# Reading a nanobody interface on a DUF1330 protein

The surface this nanobody covers on its target, a DUF1330 domain-containing protein from Flavobacteriaceae, takes in a strand near the C-terminus, the helices before it and nearby loops. All structures and binding effects here are predictions, and none has been measured.

Target sequence: MIYLTVLLYVKKGKEKVFVEYENAVLPILKEHNGVLIHRLRPLEENYIGTSTEEQPYEIHLISFASDQHFKAYLQDSKRASFDALKNESLRLSYIYKGEKL

Starting nanobody: QVQLVESGGGLVQAGDSLRLSCAASGRTFILQSMAWFRQAPGKEREFVAAIDWLFDDTYYADSVRGRFTISKDNAKNTVNLRMNSLKSEDTAIYYCAAGRGFIYDSDASQSLFDYWGQGTQVTVSS

Structure prediction before any mutation:
């Protein structure tokens, strides 16, 4: 089982398109043995510290049964049919694979 | 620590084609995207093209769409820019850039890229 932390940065003014994209593709996770463990939206008033780093719009913690299941999700044709929404709304993401301690 | 080295620049005539290459070395396993930027004399550095390694998506500035093609060779840690139908307006120093994040936009800011090459001159005459 693999664990992914995803930091998602959305284009200014495209937040509704991003939510539409997520509503379409997050349900597909379960078809690939993927689980959305946490979905977090950092709010400006909840920011802790004095960093000048841009905060992500959303943070996801996701598990998959294996690397192969994650790859299959990325290559899923139903998920790919929403690429126009993805490209309109997302600007940048970071994906970290970790081990559960 | 990643090092990027551009090659393939030169002097060509309008209408010609040219192929730029960018070779990445060092800790290349951390790279998730690569891009080309260019800077003409007296102008700001501008985005040209990028490729994302999560979905293998490509992105192009409007000024080069349909004329330039970005591609990658994972075995060589190399990204190429094939430039067709070159115009005098394409004259610039071309910079290779690489980032640790996945990108999704043809308006990609230079701030999204952590590593930069030295640049290679492309000059398109008459």
């Amino acid at each position: 089982m693999i664990y992914l932390t995803v930091l998602l940065y959305v284009k200014k003014g495209k937040e509704k398109v991003f939510v539409e994209y997520e509503n379409a593709v997050l349900p597909i996770l379960k078809e690939h043995n993927g689980v959305l463990i946490h979905r977090l939206r950092p709010l400006e008033e909840n920011y802790i510290g004095t960093s000048t780093e841009e905060q992500p719009y959303e943070i996801h913690l996701i598990s998959f049964a294996s690397d192969q299941h994650f790859k299959a999700y990325l290559q899923d044709s139903k998920r790919a049919s929403f690429d126009a929404l993805k490209n309109e709304s997302l600007r940048l993401s970071y994906i970290y694979k970790g081990e559960k301690l | 620590q990643v090092q990027l080295v551009e090659s393939g620049g030169g002097l060509v005539q309008a209408g010609d084609s040219l192929r730029l290459s960018c070779a990445a070395s060092g800790r290349t396993f951390i790279l998730q995207s690569m891009a080309w930027f260019r800077q003409a004399p007296g102008k700001e550095r501008e985005f040209v093209a990028a490729i994302d390694w999560l979905f293998d998506d490509t992105y192009y500035a409007d000024s080069v769409r349909g004329r330039f093609t970005i591609s990658k060779d994972n075995a060589k840690n190399t990204v190429n820019l094939r430039m067709n139908s070159l115009k005098s307006e394409d004259t610039a120093i071309y910079y290779c850039a690489a980032g640790r994040g996945f990108i999704y936009d043809s308006d990609a800011s230079q701030s999204l890229f952590d590593y930069w090459g030295q640049g290679t001159q492309v000059t398109v005459s008459s």

Residues are numbered sequentially along each chain, not by an antibody scheme. The nanobody's CDR2 loop lies against the helices, with L54 and F55 on target L74 and D57 paired with target K86. Its CDR3 loop runs along the strand from target R91 to I95 and reaches target K11.

Every change is made in the nanobody. Each design is built on and compared with the template, meaning the best sequence so far.

## D57→E and D105→L

D57 forms a salt bridge with target K86, close to the like charge of target D83. D105 packs against target K11 and forms a salt bridge with it.

Q: Are D57→E and D105→L predicted to be deleterious to binding?

A: Yes, severely. No reliable bound arrangement emerges. Leucine cannot pair with a lysine's charge, and the longer glutamate may sit badly near target D83, but either change could be responsible.

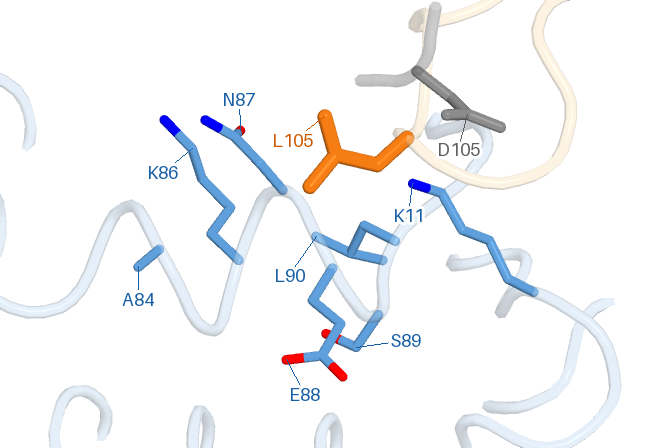
D105→L is laid onto the template's pose near target K11 and K86, with the old side chain gray, the new one orange and target residues blue. Only one of the repeated predictions is pictured each time, with dashes for its possible hydrogen bonds; the description keeps to bonds found in a majority of the models.

## L54→I and F102→Q

L54 rests on target L74 and I95. F102 also touches target I95, and its backbone hydrogen-bonds to that of target S93.

Q: Do L54→I and F102→Q make the modelled nanobody stickier?

A: No, much less sticky. Both new residues keep the old partners, although the binder's F55 loses target K86. A polar amide may suit target I95 poorly, or isoleucine may fit differently at 54; the contacts do not settle it.

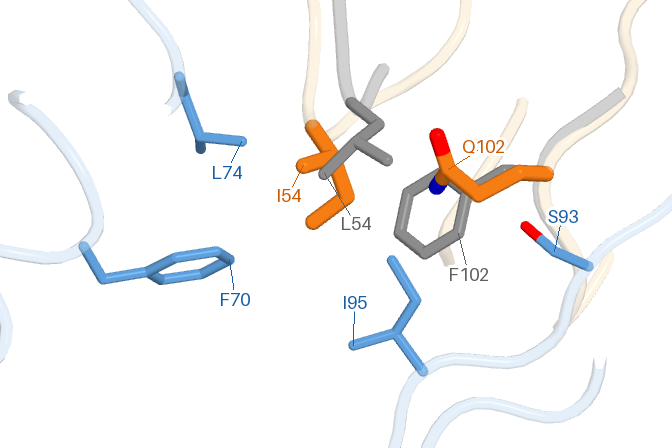
L54→I and F102→Q are shown with target F70, L74, S93 and I95.

## F102→I

F102 holds the backbone of target S93 and lays its ring against target I95.

Q: Is predicted binding impaired by F102→I?

A: Not at all; it is enhanced, and this design becomes the template. I102 keeps the backbone bond but leaves target I95, while the binder's L54 trades target I95 for F70. Isoleucine branches at its first side-chain carbon, which favors an extended backbone and may suit pairing with a strand.

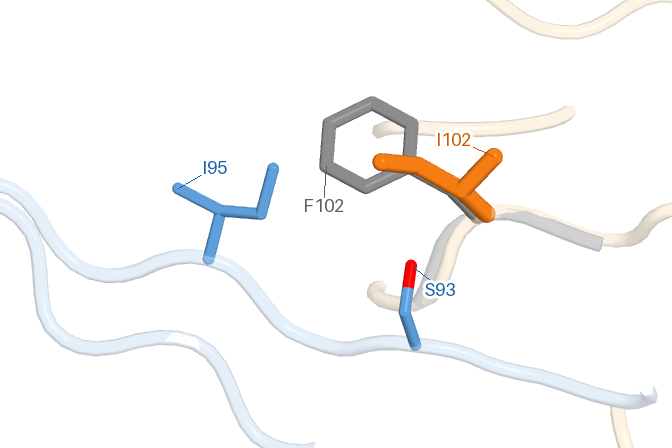
F102→I is shown with target S93 and I95.

## D57→H and Y104→T

D57 pairs with target K86. Y104 lies across target K86, L90, R91, L92 and S93, and hydrogen-bonds to the last of these.

Q: In which direction do D57→H and Y104→T shift predicted affinity?

A: Steeply downward, with no dependable pose. Histidine lacks the negative charge, and threonine is too small to cover the tyrosine's patch. Both losses plausibly contribute.

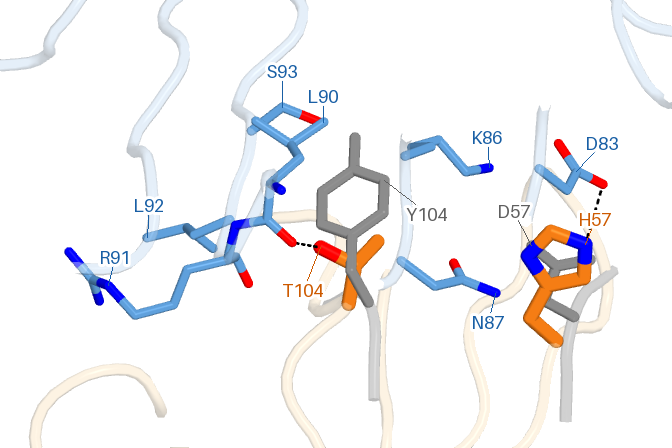
D57→H and Y104→T are shown with target D83, K86, N87 and L90 through S93.

## I102→Y and I103→Q

I102 makes the backbone bond to target S93, while I103 only grazes target R91 and L92.

Q: Are I102→Y and I103→Q expected to be deleterious?

A: Yes, very. The complex cannot be placed with confidence. Removing neighboring branched residues may unsettle this stretch of CDR3, though their separate effects are unknown.

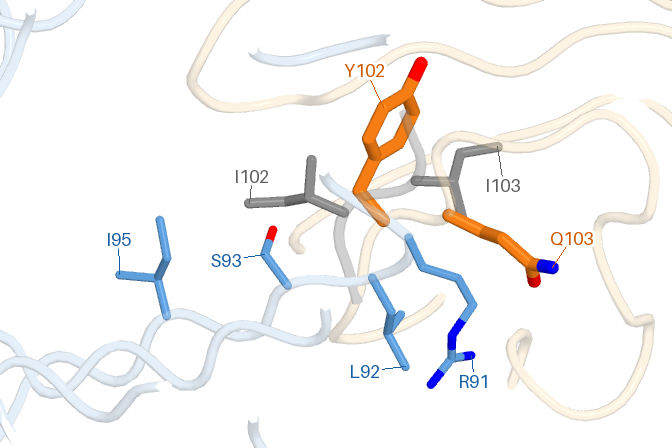
I102→Y and I103→Q are shown with target R91, L92, S93 and I95.

## F55→L and I103→V

F55 sits against target L74, R79 and K86. I103 is at the fringe of target R91 and L92.

Q: Should F55→L and I103→V make the nanobody stickier?

A: No, it is predicted to be about equally sticky, so the template stays. L55 retains only target L74, and V103 remains peripheral. The binder's Y104 regains a backbone bond to target R91 that the starting design had, which might offset the lost packing.

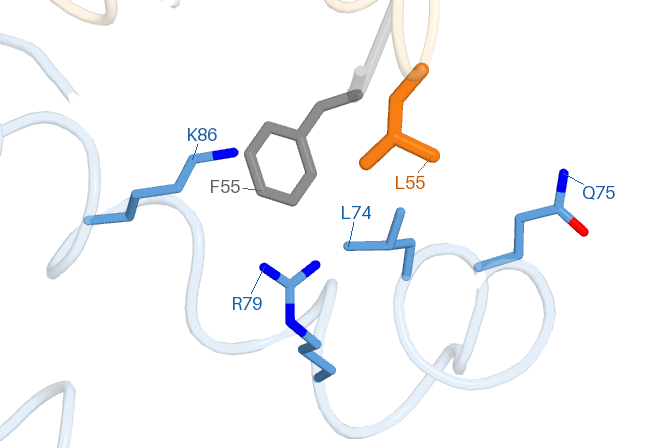
F55→L is shown with target L74, Q75, R79 and K86.

## I102→M

I102 engages the target through its backbone, at target S93.

Q: Is modelled binding impaired by I102→M?

A: Yes, badly. M102 keeps that bond and reaches target I95, but the binder's L54 loses target F70. An added contact need not be a gain: a compact, branched side chain probably suits this position better than a long, flexible one.

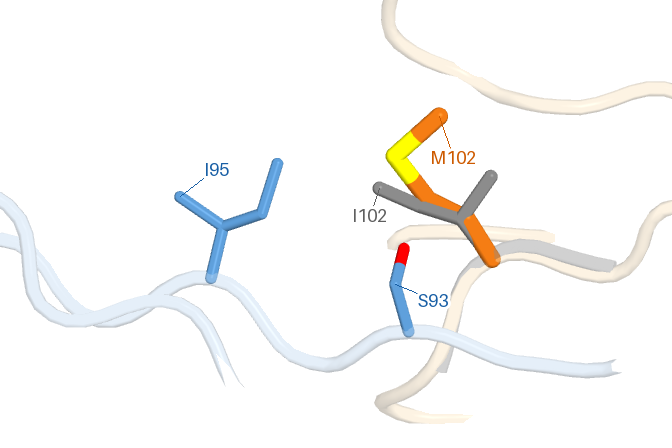
I102→M is shown with target S93 and I95.

## F55→I

The F55 ring meets target L74 and the side chains of target R79 and K86.

Q: Which way does F55→I move predicted affinity?

A: Downward. I55 touches only target L74. Leucine lost the same contacts without a net cost, so contacts alone do not explain the drop. Isoleucine's shape may fit less well, or the accompanying I103→V may have helped the leucine design.

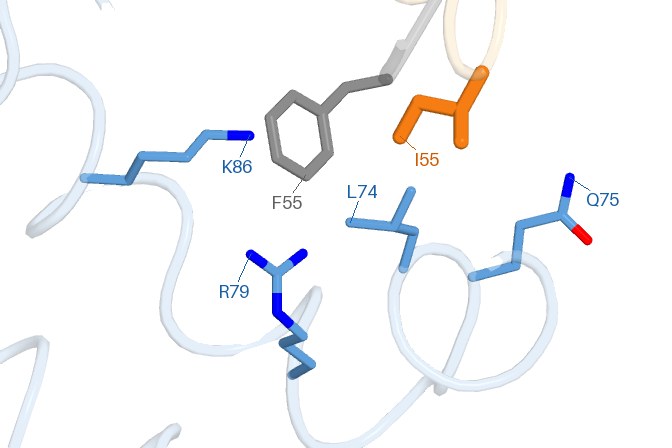
F55→I is shown with target L74, Q75, R79 and K86.

## G99→S and L112→D

G99 has no consistent partner on the target, and L112 just brushes target R91 and L92.

Q: Are G99→S and L112→D computed to be deleterious?

A: No, they are advantageous, and both enter the template. D112 forms a salt bridge with target R91, S99 lightly touches target L92, and the binder's Y104 recovers its backbone bond to target R91. The new charge pair is an appealing explanation, but neither change is tested alone.

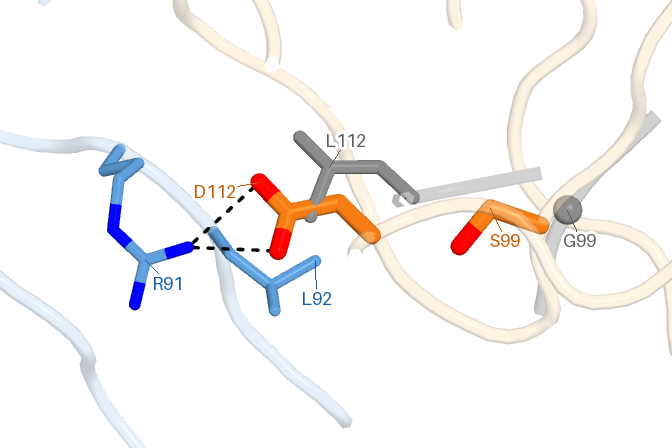
G99→S and L112→D are shown with target R91 and L92.

## G101→R and Y104→L

G101 skims target L92, S93 and Y94. Y104 covers target K86 and L90 through S93, with hydrogen bonds to target R91 and S93.

Q: Do G101→R and Y104→L make for a stickier predicted binder?

A: No, a far less sticky one, without a trustworthy pose. Arginine may crowd the place where glycine passes the strand, while leucine gives up the ring and its hydroxyl.

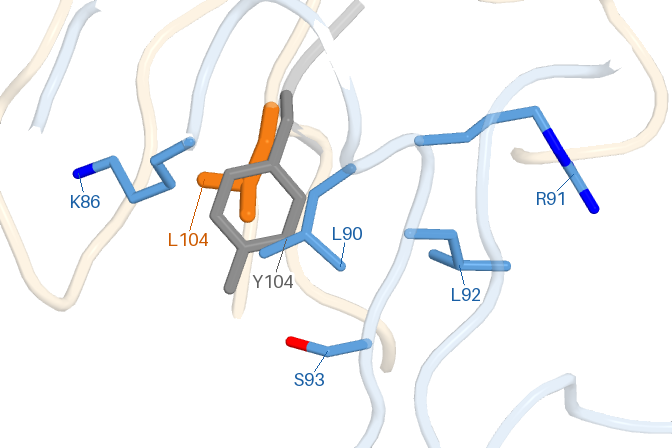
Y104→L is laid onto the template's pose beside target K86 and L90 through S93.

## Y104→Q

Y104 spans the patch from target K86 to S93, both packing and hydrogen-bonding.

Q: Is binding expected to be impaired by Y104→Q?

A: Yes, impaired. Q104 preserves the hydrogen bonds to target R91 and S93 but packs only against target L90. The binder's I102 picks up target I95, and its D112 touches target L92 while nearing the like charge of target E54. Hydrogen bonds apparently cannot replace the ring's broad coverage.

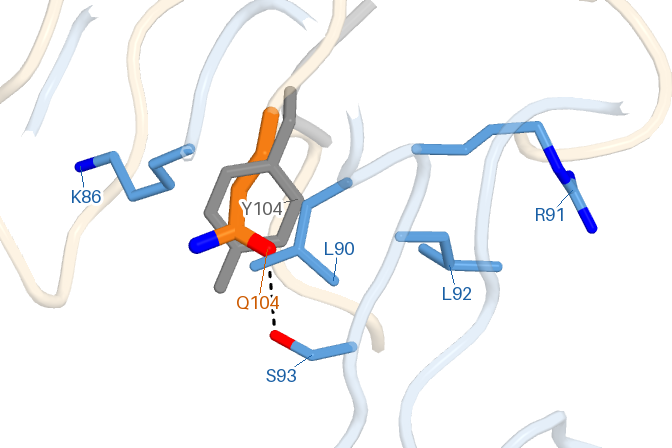
Y104→Q is shown with target K86 and L90 through S93.

## Y59→H and R100→K

Y59 hydrogen-bonds to target N87, and R100 makes glancing contact with target Y94.

Q: Where do Y59→H and R100→K take predicted affinity?

A: Upward, and both join the template. H59 only grazes target N87, K100 stays marginal at target Y94, and the binder's D112 now packs against target L92. With a hydrogen bond lost, the contacts do not readily account for the gain, and the credit belongs to the pair.

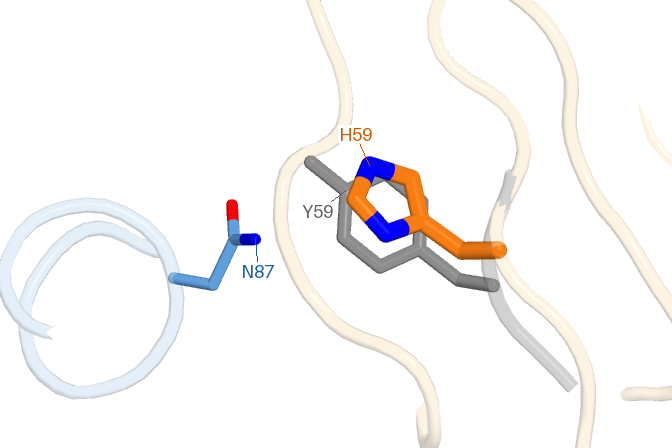
Y59→H is shown with target N87.

## G101→P and Y104→L

G101 passes lightly over target L92 through Y94, while Y104 covers target K86 and L90 through S93.

Q: Are G101→P and Y104→L deleterious to modelled binding?

A: Yes, strongly. P101 packs against target L92 and Y94. L104 keeps target L90, L92 and the backbone bond to R91, but loses target K86 and S93. Proline's rigidity may strain the loop on top of that loss.

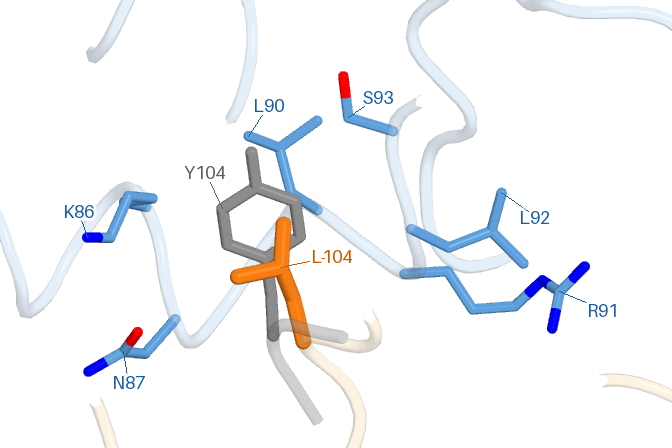
Y104→L is shown with target K86, N87 and L90 through S93.

## G101→M and D105→E

G101 lies at the edge of target L92 through Y94, and D105 pairs with target K11.

Q: Are G101→M and D105→E predicted to make the nanobody stickier?

A: No, far less sticky. M101 packs on target L92 and Y94, and the binder's F55 touches target K86. E105 still contacts target K11, but its salt bridge moves to target R91, already the partner of the binder's D112. Either that switch or the added bulk at 101 could be costly.

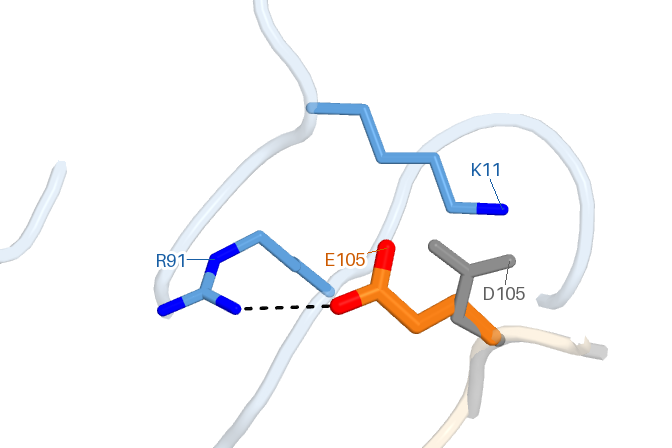
D105→E is shown with target K11 and R91.

## F55→W

In the present template, F55 rests on target L74 and R79.

Q: Does F55→W impair computed binding?

A: No, binding is preserved, and the template is unchanged. W55 keeps both partners and extends to target K86. There seems to be room for a larger ring, but little reward for it.

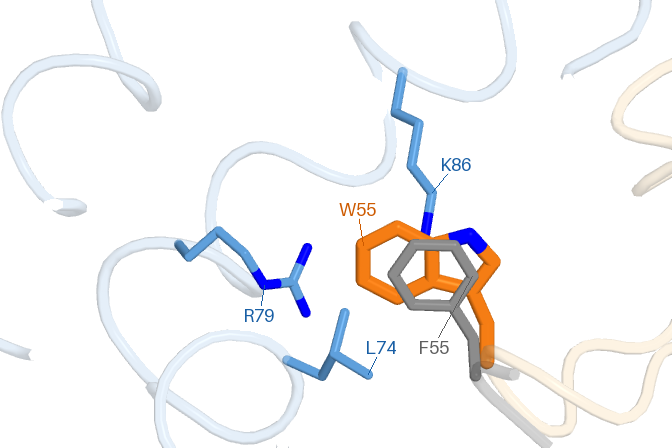
F55→W is shown with target L74, R79 and K86.

## D57→V and G101→D

D57 bridges to target K86 beside target D83, and G101 skirts target L92 through Y94.

Q: In which direction is affinity expected to move with D57→V and G101→D?

A: Sharply downward, and no convincing pose remains. Valine cannot form the salt bridge, and aspartate brings a charge near leucine and tyrosine side chains. Either might disrupt the fit.

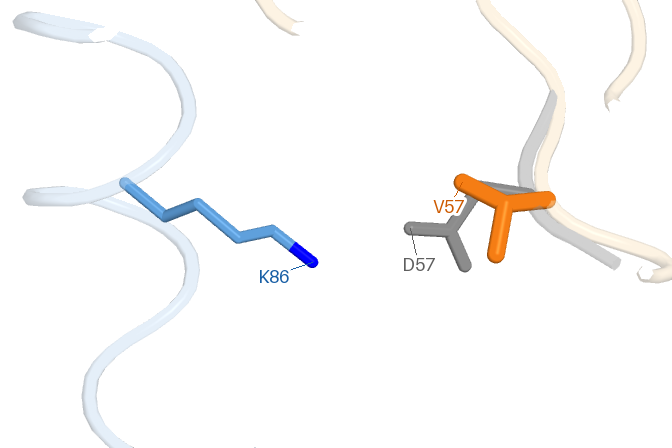
D57→V is laid onto the template's pose next to target K86.

## I102→V and Y104→L

I102 bonds to the backbone of target S93, and Y104 lies over target K86 and L90 through S93.

Q: Are I102→V and Y104→L predicted to be deleterious?

A: Yes, deleterious. Both backbone bonds survive, and the binder's F55 gains target K86. L104 packs on target L90 through L92 but loses target K86 and S93, probably the larger cost. The drop is milder than when Y104→L accompanies a change at 101, hinting that the glycine matters.

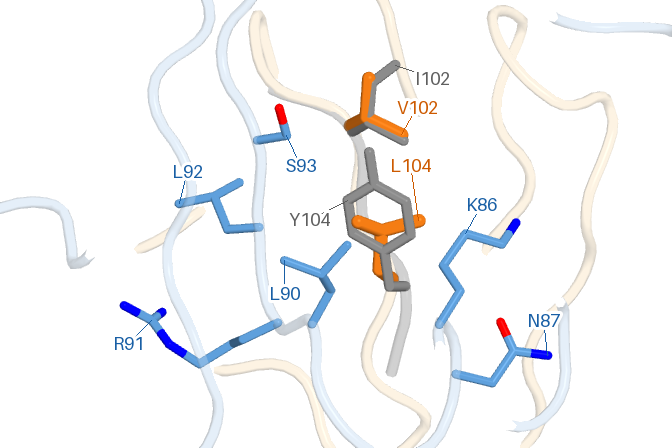
I102→V and Y104→L are shown with target K86, N87 and L90 through S93.

## Y104→G

Y104 combines a backbone bond to target R91 with packing from target K86 to S93 and a hydrogen bond to the latter.

Q: Does Y104→G make the modelled nanobody stickier?

A: No, less sticky. G104 retains only the backbone bond, and the binder's I102 picks up target I95. Backbone pairing seems able to hold the pose, with the tyrosine side chain adding to predicted affinity.

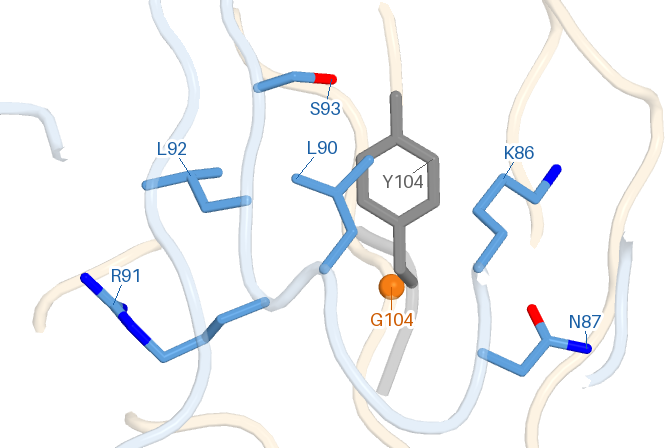
Y104→G is shown with target K86, N87 and L90 through S93.

## What this target asks of a binder

The best design overall carries Y59→H, G99→S, R100→K, F102→I and L112→D. Its interface is modelled with confidence, and it is predicted to bind far better than the starting nanobody.

Final sequence: QVQLVESGGGLVQAGDSLRLSCAASGRTFILQSMAWFRQAPGKEREFVAAIDWLFDDTHYADSVRGRFTISKDNAKNTVNLRMNSLKSEDTAIYYCAASKGIIYDSDASQSDFDYWGQGTQVTVSS

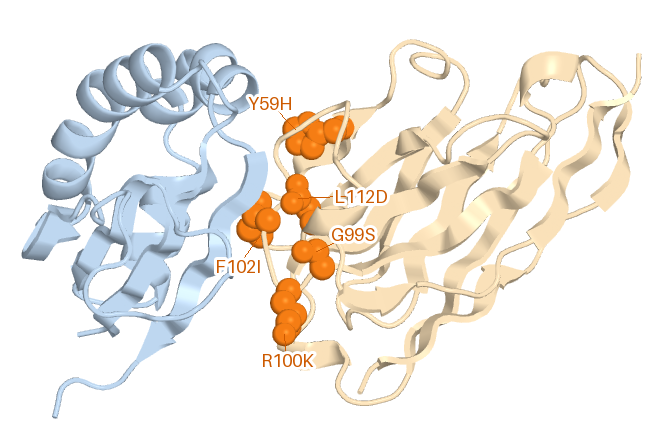
The final complex shows the target in pale blue and the nanobody in pale orange, with side chains that differ from the start as orange spheres.

The predictions favor a CDR3 that pairs with the target strand, through binder 102 at target S93 and binder 104 at target R91. At 102 they prefer compact, branched isoleucine to phenylalanine or methionine. At 104 they prefer tyrosine, whose broad coverage none of the smaller replacements matches. Glycine is the safest choice at 101, since every design replacing it fares far worse, although each also carries another change.

Against the helices, the predictions favor nonpolar side chains: binder L54 on target F70 and L74, and phenylalanine or tryptophan at 55 on target L74 and R79. Leucine at 55 is tolerated alongside I103→V, whereas isoleucine is disfavored.

Around this core, they favor aspartates facing positive charges, with binder D57 at target K86, D105 at target K11 and D112 at target R91. Designs that neutralize or lengthen D57 or D105 all fall sharply. That evidence comes from paired changes, as does the support for D112 and for the peripheral H59, S99 and K100. Above all, the predictions argue against giving up the tyrosine at 104 or adding bulk along the strand merely to gain contacts.